Tuning a nanobody against a DUF4258 domain protein

The chemical problem at this site is to cover a greasy surface that is studded with charges. The target, a DUF4258 domain-containing protein from Actinomycetes, presents strands where aliphatic and aromatic side chains lie among arginines and acids. A binder has to bury the nonpolar parts without leaving charged groups stranded.

Target sequence: MRIHLGLVTATPSVERKLRSKHRGLTLADVRAAIQWPAVCASAWDDHPEYGRRLMAIGNDGRGEIVCYLTPIPYWDEDADTWALRTAWRL

Starting nanobody: QVQLQESGGGLVQAGGSLRLSCAASGSSFGFNLMGWYRQAPGKQRELLASIFISGGALYADSVKDRFTISRDNAKNTVYLQINSLKPEDTAVYYCNSLNFEGDDTLDDYWGQGTQVTVSS

Modelled complex:
């Protein structure tokens, strides 16, 4: 099963969290690391408390970024568009 | 909590190979993203490879044709096979585990490192 991160989106709330709590990380940084055509690795995370989320790791040219995403719509594992939940620069 | 123990480093001739091992202990191994980094004197620590529990892996371009990351989930162990070694690969090699604690917390765990020295 192949994951395609065609478009990574984020709500204003998520973007604010990344700026304030994650050392100024931006949606643009995340897109550079994991959004097609960037090369990234990913795996599904079936967390018992937080549910099913896609983990991804890539490099934006400045370093590694790891993140969680959910597809849009949330039931469509073949989605082209994904909602960013959180991310960290490593 | 995750504790990591690296092994397998040492002195090797250029062109040689080593297999590094990282034994992980602790409770929540299933969500961890495991990785290998290295740091040479005077340089920043660099990511070499990362691997998810499912086996999906990311490699740094500089090593992707010589290094292979793998994991044995039954043994809670991650490996780095390092082939065709060059003096430039001389560094301390570190194992890392990332544990995701919800949306706002990322815990990272590091081993103490294992020295790889490649003689010319």
């Amino acid at each position: 099963m192949r994951i395609h991160l065609g478009l990574v989106t984020a709500t204003p709330s998520v973007e604010r969290k990344l700026r304030s709590k994650h050392r100024g990380l931006t949606l643009a940084d995340v897109r550079a690391a994991i959004q097609w055509p960037a090369v990234c690795a990913s795996a599904w995370d079936d967390h018992p408390e937080y549910g099913r989320r896609l983990m991804a790791i890539g490099n934006d040219g400045r370093g590694e970024i790891v993140c969680y995403l959910t597809p849009i719509p949330y039931w469509d594992e073949d989605a082209d568009t994904w909602a960013l939940r959180t991310a960290w620069r490593l | 909590q995750v504790q990591l123990q690296e092994s397998g480093g040492g002195l090797v001739q250029a062109g040689g190979s080593l297999r590094l091992s990282c034994a992980a202990s602790g409770s929540s191994f299933g969500f961890n993203l495991m990785g290998w980094y290295r740091q040479a004197p005077g340089k920043q620590r660099e990511l070499l490879a990362s691997i998810f529990i499912s086996g999906g892996a990311l490699y740094a371009d500089s090593v992707k044709d010589r290094f292979t990351i793998s994991r044995d989930n039954a043994k809670n162990t991650v490996y780095l096979q390092i082939n065709s070694l060059k003096p430039e690969d001389t560094a301390v090699y570190y194992c890392n585990s990332l544990n995701f604690e919800g949306d706002d917390t990322l815990d990272d765990y590091w081993g103490q490192g294992t020295q790889v020295t490649v003689s010319s």

Every structure and outcome here reflects how a prediction model sees the interface, and none comes from a laboratory measurement. Residues are numbered sequentially along each chain, without an antibody numbering scheme, and CDR1 to CDR3 are the nanobody's variable loops. Each round applies swaps to the baseline, the best design up to that point.

Round 1. The binder takes F52T in CDR2 and F100Y in CDR3. F52 covers the target's A41 to A43 and M55 to I57, while F100 lies against target M55, V66, Y68 and W88. Computed binding goes down, and the variant cannot be placed reliably. Both swaps add polarity at largely nonpolar contacts, so either could be responsible.

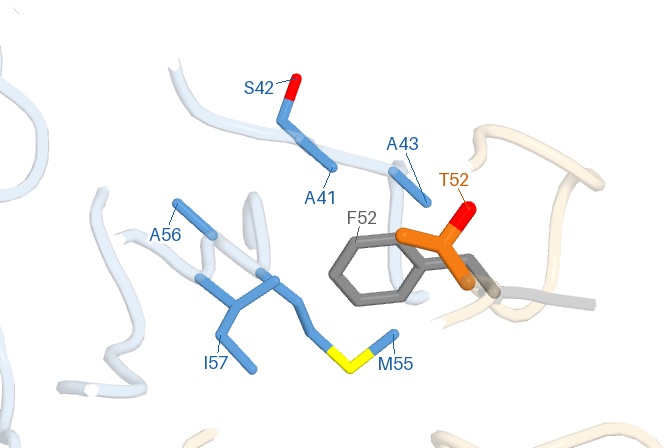
F52T laid onto the earlier pose near target A41 to A43 and M55 to I57, with the old side chain gray, the new one orange and target residues blue. Throughout, dashed lines are the polar contacts of just the one model drawn; the text goes by what most predictions agree on, which may be fewer bonds.

Round 2. F100Y is now paired with L98I, also in CDR3, where the leucine touches target L90. This is a poorer predicted binder, again with no trustworthy placement. The shared tyrosine makes its hydroxyl a suspect, though isoleucine's branch near the backbone could also matter.

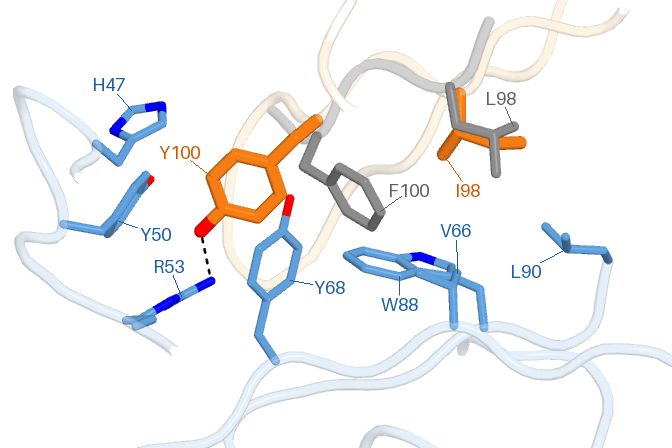
F100Y and L98I with target residues including V66, Y68, W88 and L90.

Round 3. F31A trims a CDR1 residue with no consistent target contact, and L58I reshapes a CDR2 leucine resting on target I57. The pair is predicted to weaken binding. The docking is too uncertain to show why.

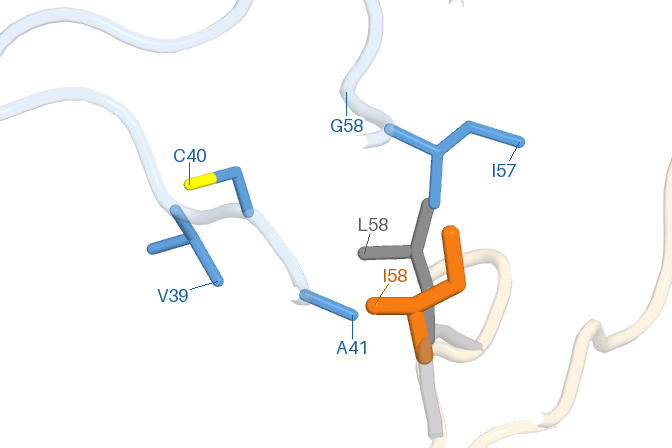
L58I laid onto the earlier pose near target V39, A41 and I57.

Round 4. D103T and T105I both alter CDR3. D103 forms a salt bridge with target R53 and a backbone hydrogen bond to target T86, while T105 only grazes target W88. Computed binding falls, with no dependable pose. Removing the charge that pairs with R53 is a plausible cost.

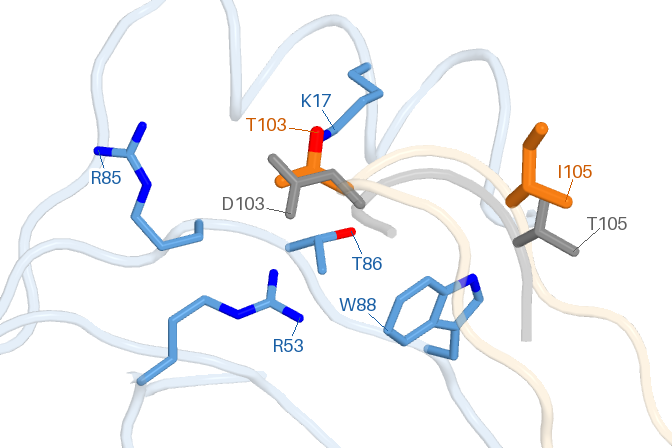
D103T and T105I near target K17, R53, R85, T86 and W88.

Round 5. F52L shrinks the ring covering the target's A41 to A43 and M55 to I57, and T105I again replaces the threonine near target W88. The result is a much better predicted binder and becomes the baseline. The nanobody settles differently, with L52 against target D45 and M55, and I105 against target A87 and W88. In the binder's framework, Y37 reaches target E64 and L90, and R45 pairs with E64, while some earlier contacts lapse. A smaller hydrophobe at 52 may permit this seating, and isoleucine suits a tryptophan face, but their shares cannot be separated.

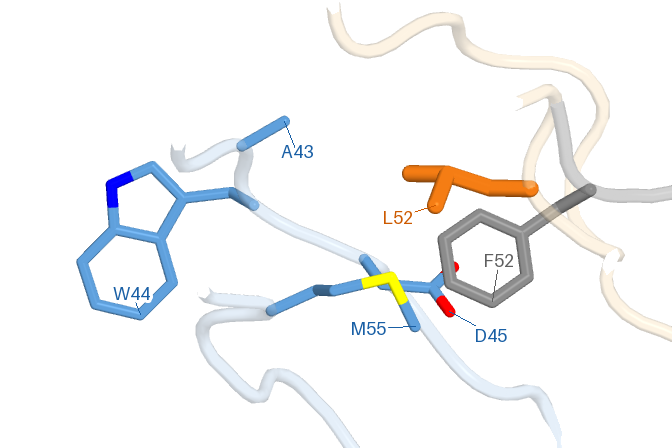
F52L, with the old binder laid onto the new pose, near target A43, W44, D45 and M55.

Round 6. D103Y and D104E replace neighboring CDR3 aspartates. D103 now pairs with target R53 and R85 and bonds to T86, while D104 pairs with target K17. Computed binding goes up, and both swaps are kept. Y103 gives up the salt bridges but nestles among target Y50, R53, Y68, R85 and T86, with backbone hydrogen bonds to K17 and T86. E104 retains the K17 bridge. The ring's broad contact probably compensates for the lost charge, although the longer acid may contribute too.

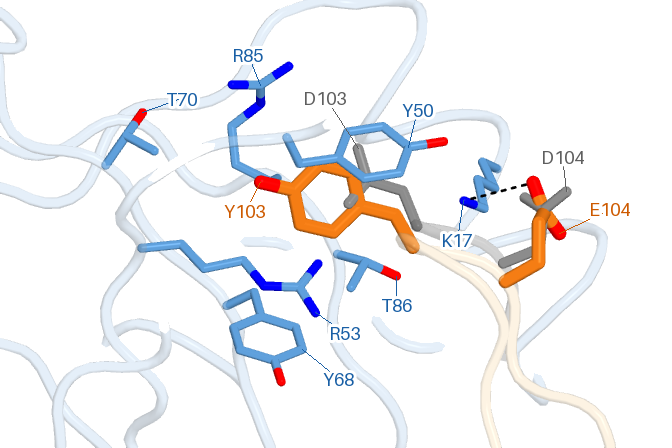
D103Y and D104E among target K17, Y50, R53, Y68, R85 and T86.

Round 7. G56N adds a side chain to a CDR2 glycine that brushes target A43, and D108V replaces a CDR3 acid with no regular partner. Together they are predicted to strengthen binding, and both enter the baseline. N56 hydrogen bonds to the backbone of target W44, and V108 meets target L90. Each gives a little-used position a chemically matched partner, which may explain the gain.

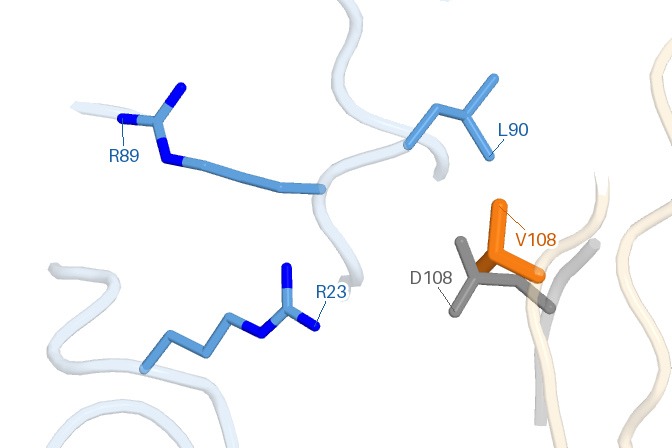
D108V near target R23, R89 and L90.

Round 8. L52P changes the binder's contact with target D45 and M55, and F100L changes its contact with target M55, Y68 and W88. The variant is a poorer predicted binder. P52 keeps the same neighbors, but L100 holds only Y68, and binder V108 moves from target L90 to W88. Thinner coverage at 100 or a proline constraint on CDR2 could account for the decline.

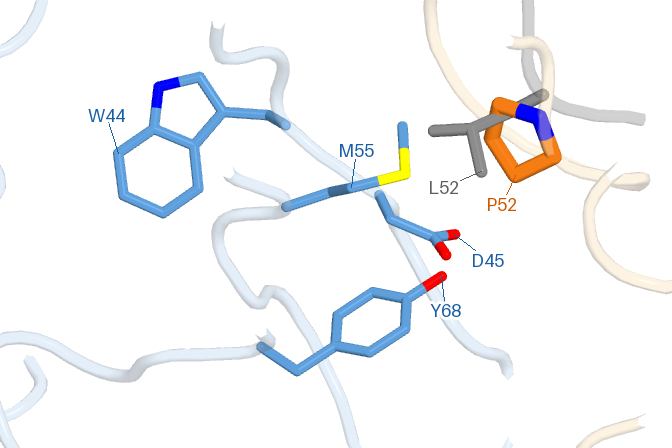
L52P near target W44, D45, M55 and Y68.

Round 9. F31P in CDR1 and N99F in CDR3 alter residues without lasting target contacts, while F100I replaces the ring against target M55, Y68 and W88. Computed binding rises, and all three carry forward. I100 keeps Y68 and W88 but releases M55, and neither P31 nor F99 gains a partner. The contacts do not explain the improvement, which might come from loop shape.

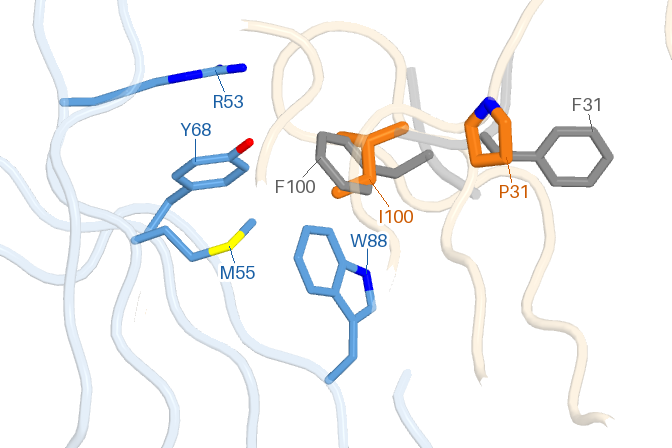
F100I and F31P, with target R53, M55, Y68 and W88.

Round 10. The swaps are L58R and L98M. Binder L58 now spans target A41 to A43, M55 and I57, and binder L98 touches target V66 and L90. They are predicted to weaken binding severely. R58 finds a salt bridge with target E64 and a hydrogen bond to the backbone of V39, but the nanobody repositions. M98 lacks the V66 contact, and binder Y37 loses target E64 and L90. The new polar bonds apparently fail to repay the disrupted packing.

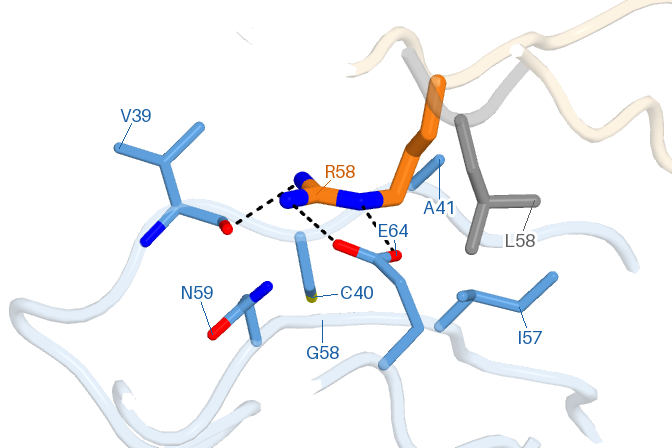
L58R, with the old binder laid onto the new pose, near target V39, A41, I57 and E64.

Round 11. A57P changes a CDR2 residue skimming target S42 and A43, and N96D changes a CDR3 residue skimming target L90. Computed binding is essentially unchanged, so the baseline stands. Both replacements remain marginal contacts, which probably explains the tolerance.

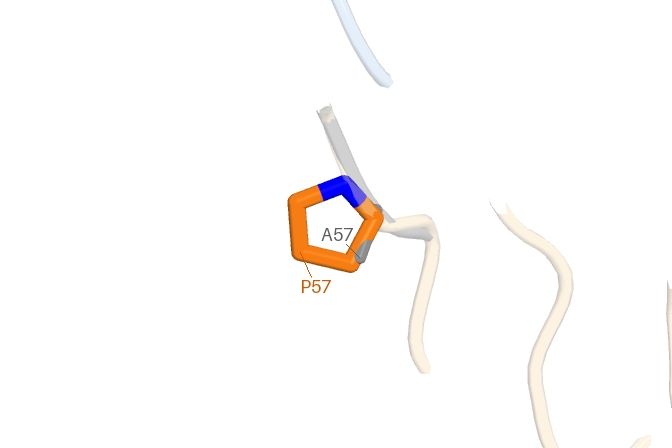
A57P, with no target residue close enough to be drawn.

Round 12. G102L and I105W add bulk to CDR3, where G102 makes a backbone hydrogen bond to target R53 and I105 rests on target W88. Computed binding goes down. L102 reaches target Y50 but lacks the R53 bond, W105 hardly meets W88, and binder E104 loses its bridge to target K17. The extra volume may distort a closely fitted loop.

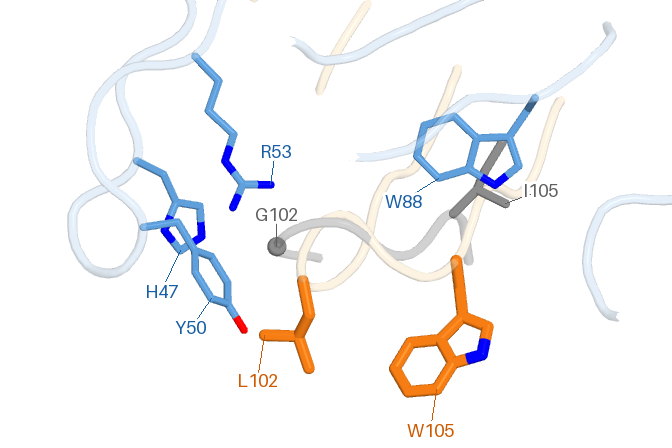
G102L and I105W near target H47, Y50, R53 and W88.

Round 13. L58I alters the leucine spanning target A41 to A43, M55 and I57, and Y103K replaces the ring among target Y50, R53, Y68, R85 and T86. This is a far poorer predicted binder. I58 keeps the leucine's partners, whereas K103 retains only Y50. The lysine is the likelier cause, since it brings positive charge toward the target's arginines.

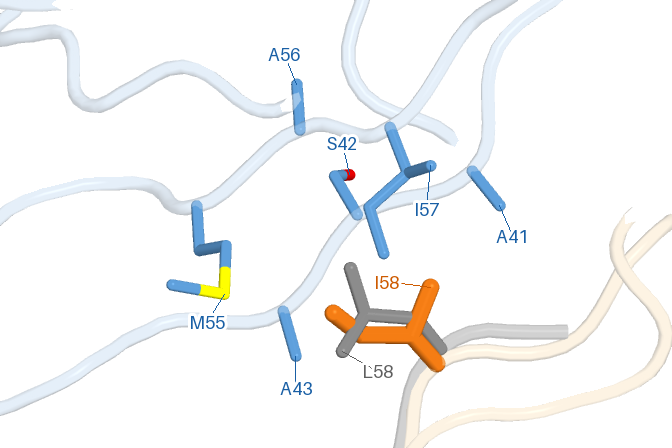
L58I beside target A41 to A43 and M55 to I57.

Round 14. Y59L changes a CDR2 residue at the fringe of target A41. With it come G102L, at the backbone bond to target R53, and I105T, at the contact with target W88. Computed binding drops sharply. The R53 bond disappears again, T105 scarcely reaches W88, and binder Y103 loses target K17 and R85. As in round 12, the loop may need glycine's compactness or flexibility, though the other swaps cloud that reading.

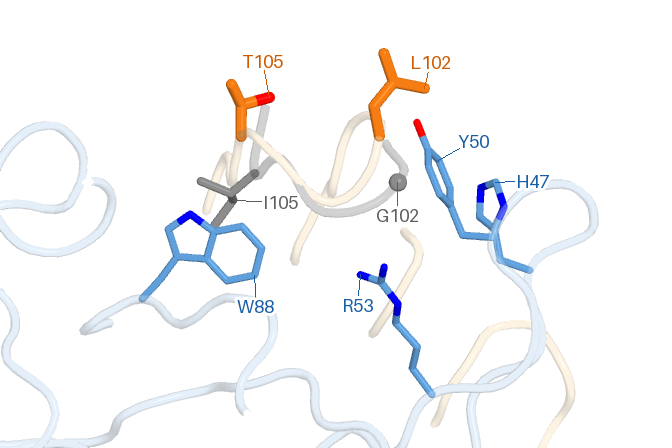
G102L and I105T near target H47, Y50, R53 and W88.

Round 15. L52I, I100Y and Y103F come together. L52 touches target D45 and M55, I100 touches target Y68 and W88, and Y103 fills the niche by target R53 and R85. The set is predicted to weaken binding. Yet I52 and F103 keep their packing partners, and Y100 adds target M55 and a hydrogen bond to Y68. These contacts offer no clear explanation, but tyrosine at 100 also accompanied the declines in rounds 1 and 2.

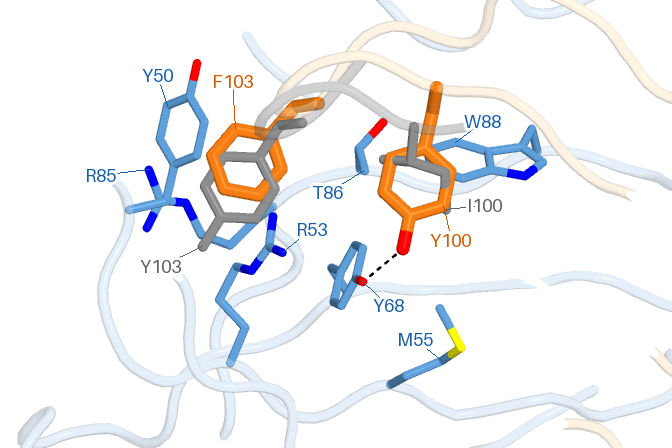
Y103F and I100Y among target Y50, R53, M55, Y68, R85 and W88.

Round 16. Y103E puts an acid in place of the ring between the target's arginines and tyrosines, and I105V shortens the side chain on target W88. Computed binding holds about level, and the baseline stays. E103 forms a salt bridge with target R85 and touches Y50 and T86, while V105 still meets W88. Charge pairing seems able to stand in for aromatic packing here.

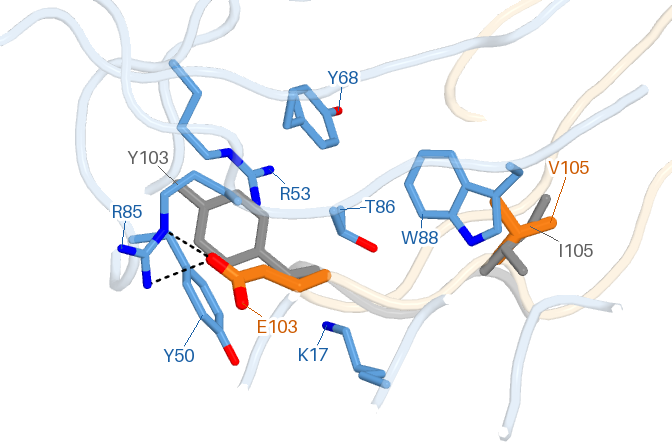
Y103E and I105V near target Y50, R53, R85, T86 and W88.

Round 17. N56M replaces the amide bonded to the backbone of target W44, and Y103K again replaces the ring beside target R53 and R85. Computed binding goes down steeply. M56 makes only glancing contact, K103 keeps just target Y50, and the binder's G102 and E104 lose their links to target R53 and K17. This repeat strengthens the case for charge repulsion at 103, though the missing W44 bond may add to the loss.

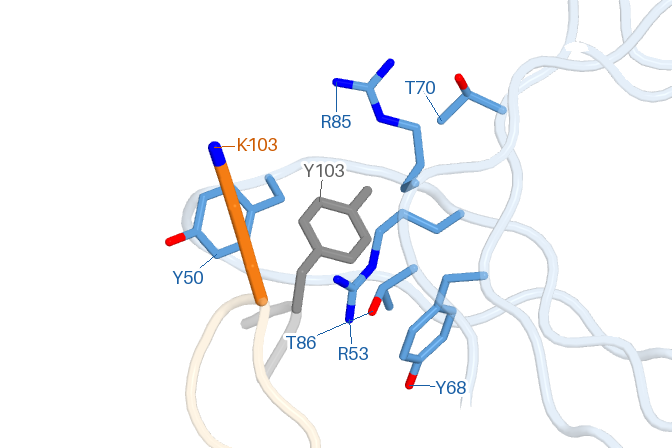
Y103K among target Y50, R53, Y68, R85 and T86.

Round 18. S28T changes a CDR1 residue with no settled contact, and V108A trims the valine on target L90. The variant is a comparable predicted binder and is not adopted. Neither new residue engages the target, so the valine's contact appears dispensable. That hints that round 7 owed more to N56 or to removing the acid.

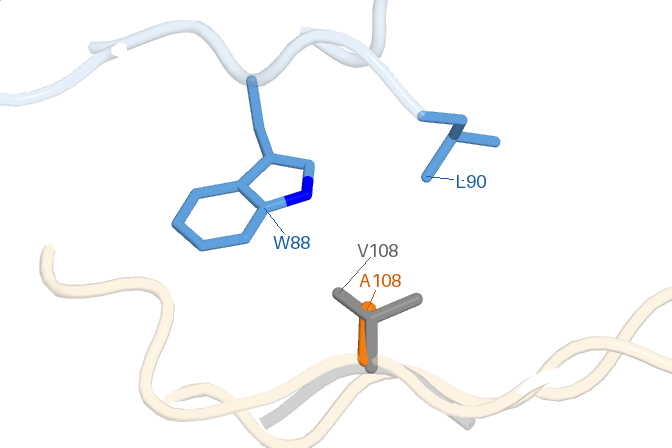
V108A near target W88 and L90.

Round 19. Y103W enlarges the ring among target Y50, R53, Y68, R85 and T86, and I105M replaces the isoleucine on target W88. Computed binding shows no real change, and the baseline remains. W103 keeps those packing partners without the backbone bond to target K17, and M105 stays on W88. Both sites seem to accept some variation in shape.

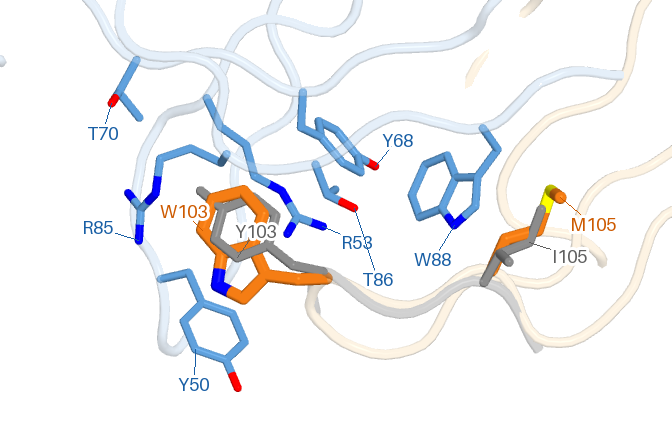
Y103W and I105M near target Y50, R53, Y68, R85, T86 and W88.

The best design is the one from round 9, carrying F31P, F52L, G56N, N99F, F100I, D103Y, D104E, T105I and D108V. It is a far better predicted binder than the start, with a confidently modelled interface.

Final nanobody: QVQLQESGGGLVQAGGSLRLSCAASGSSFGPNLMGWYRQAPGKQRELLASILISGNALYADSVKDRFTISRDNAKNTVYLQINSLKPEDTAVYYCNSLFIEGYEILDVYWGQGTQVTVSS

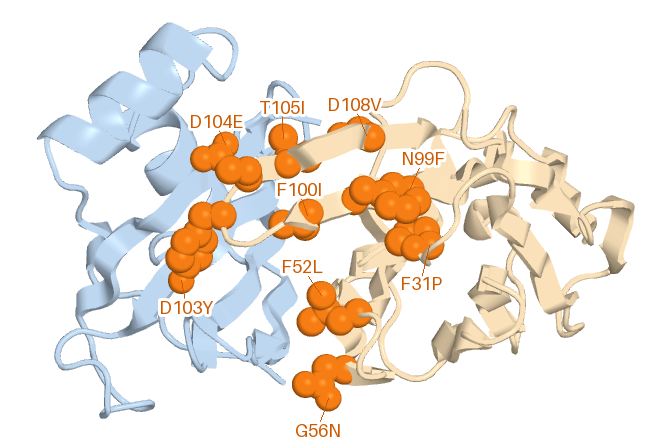
The final complex, with the target pale blue, the binder pale orange and the side chains that differ from the start as orange spheres.

The predictions favor moderate aliphatic side chains over the target's nonpolar patches, with the caveat that swaps were always tested in groups. That means binder leucines at 52 and 58 around target M55, leucine at 98 on V66 and L90, isoleucine at 100 on Y68 and W88, and isoleucine, valine or methionine at 105 on W88. Binder 103 suits tyrosine, tryptophan or glutamate beside target R85. Polar anchors complete the fit, with the binder's N56 bonding to the backbone of target W44, G102 to target R53, and E104 pairing with target K17. The framework helps through Y37 and R45 at target E64, and D61 at target R2.

The predictions disfavor lysine at binder 103, arginine at 58, leucine at 102 and tyrosine at 100. They also caution against adding a salt bridge or hydrogen bond at the expense of the surrounding fit.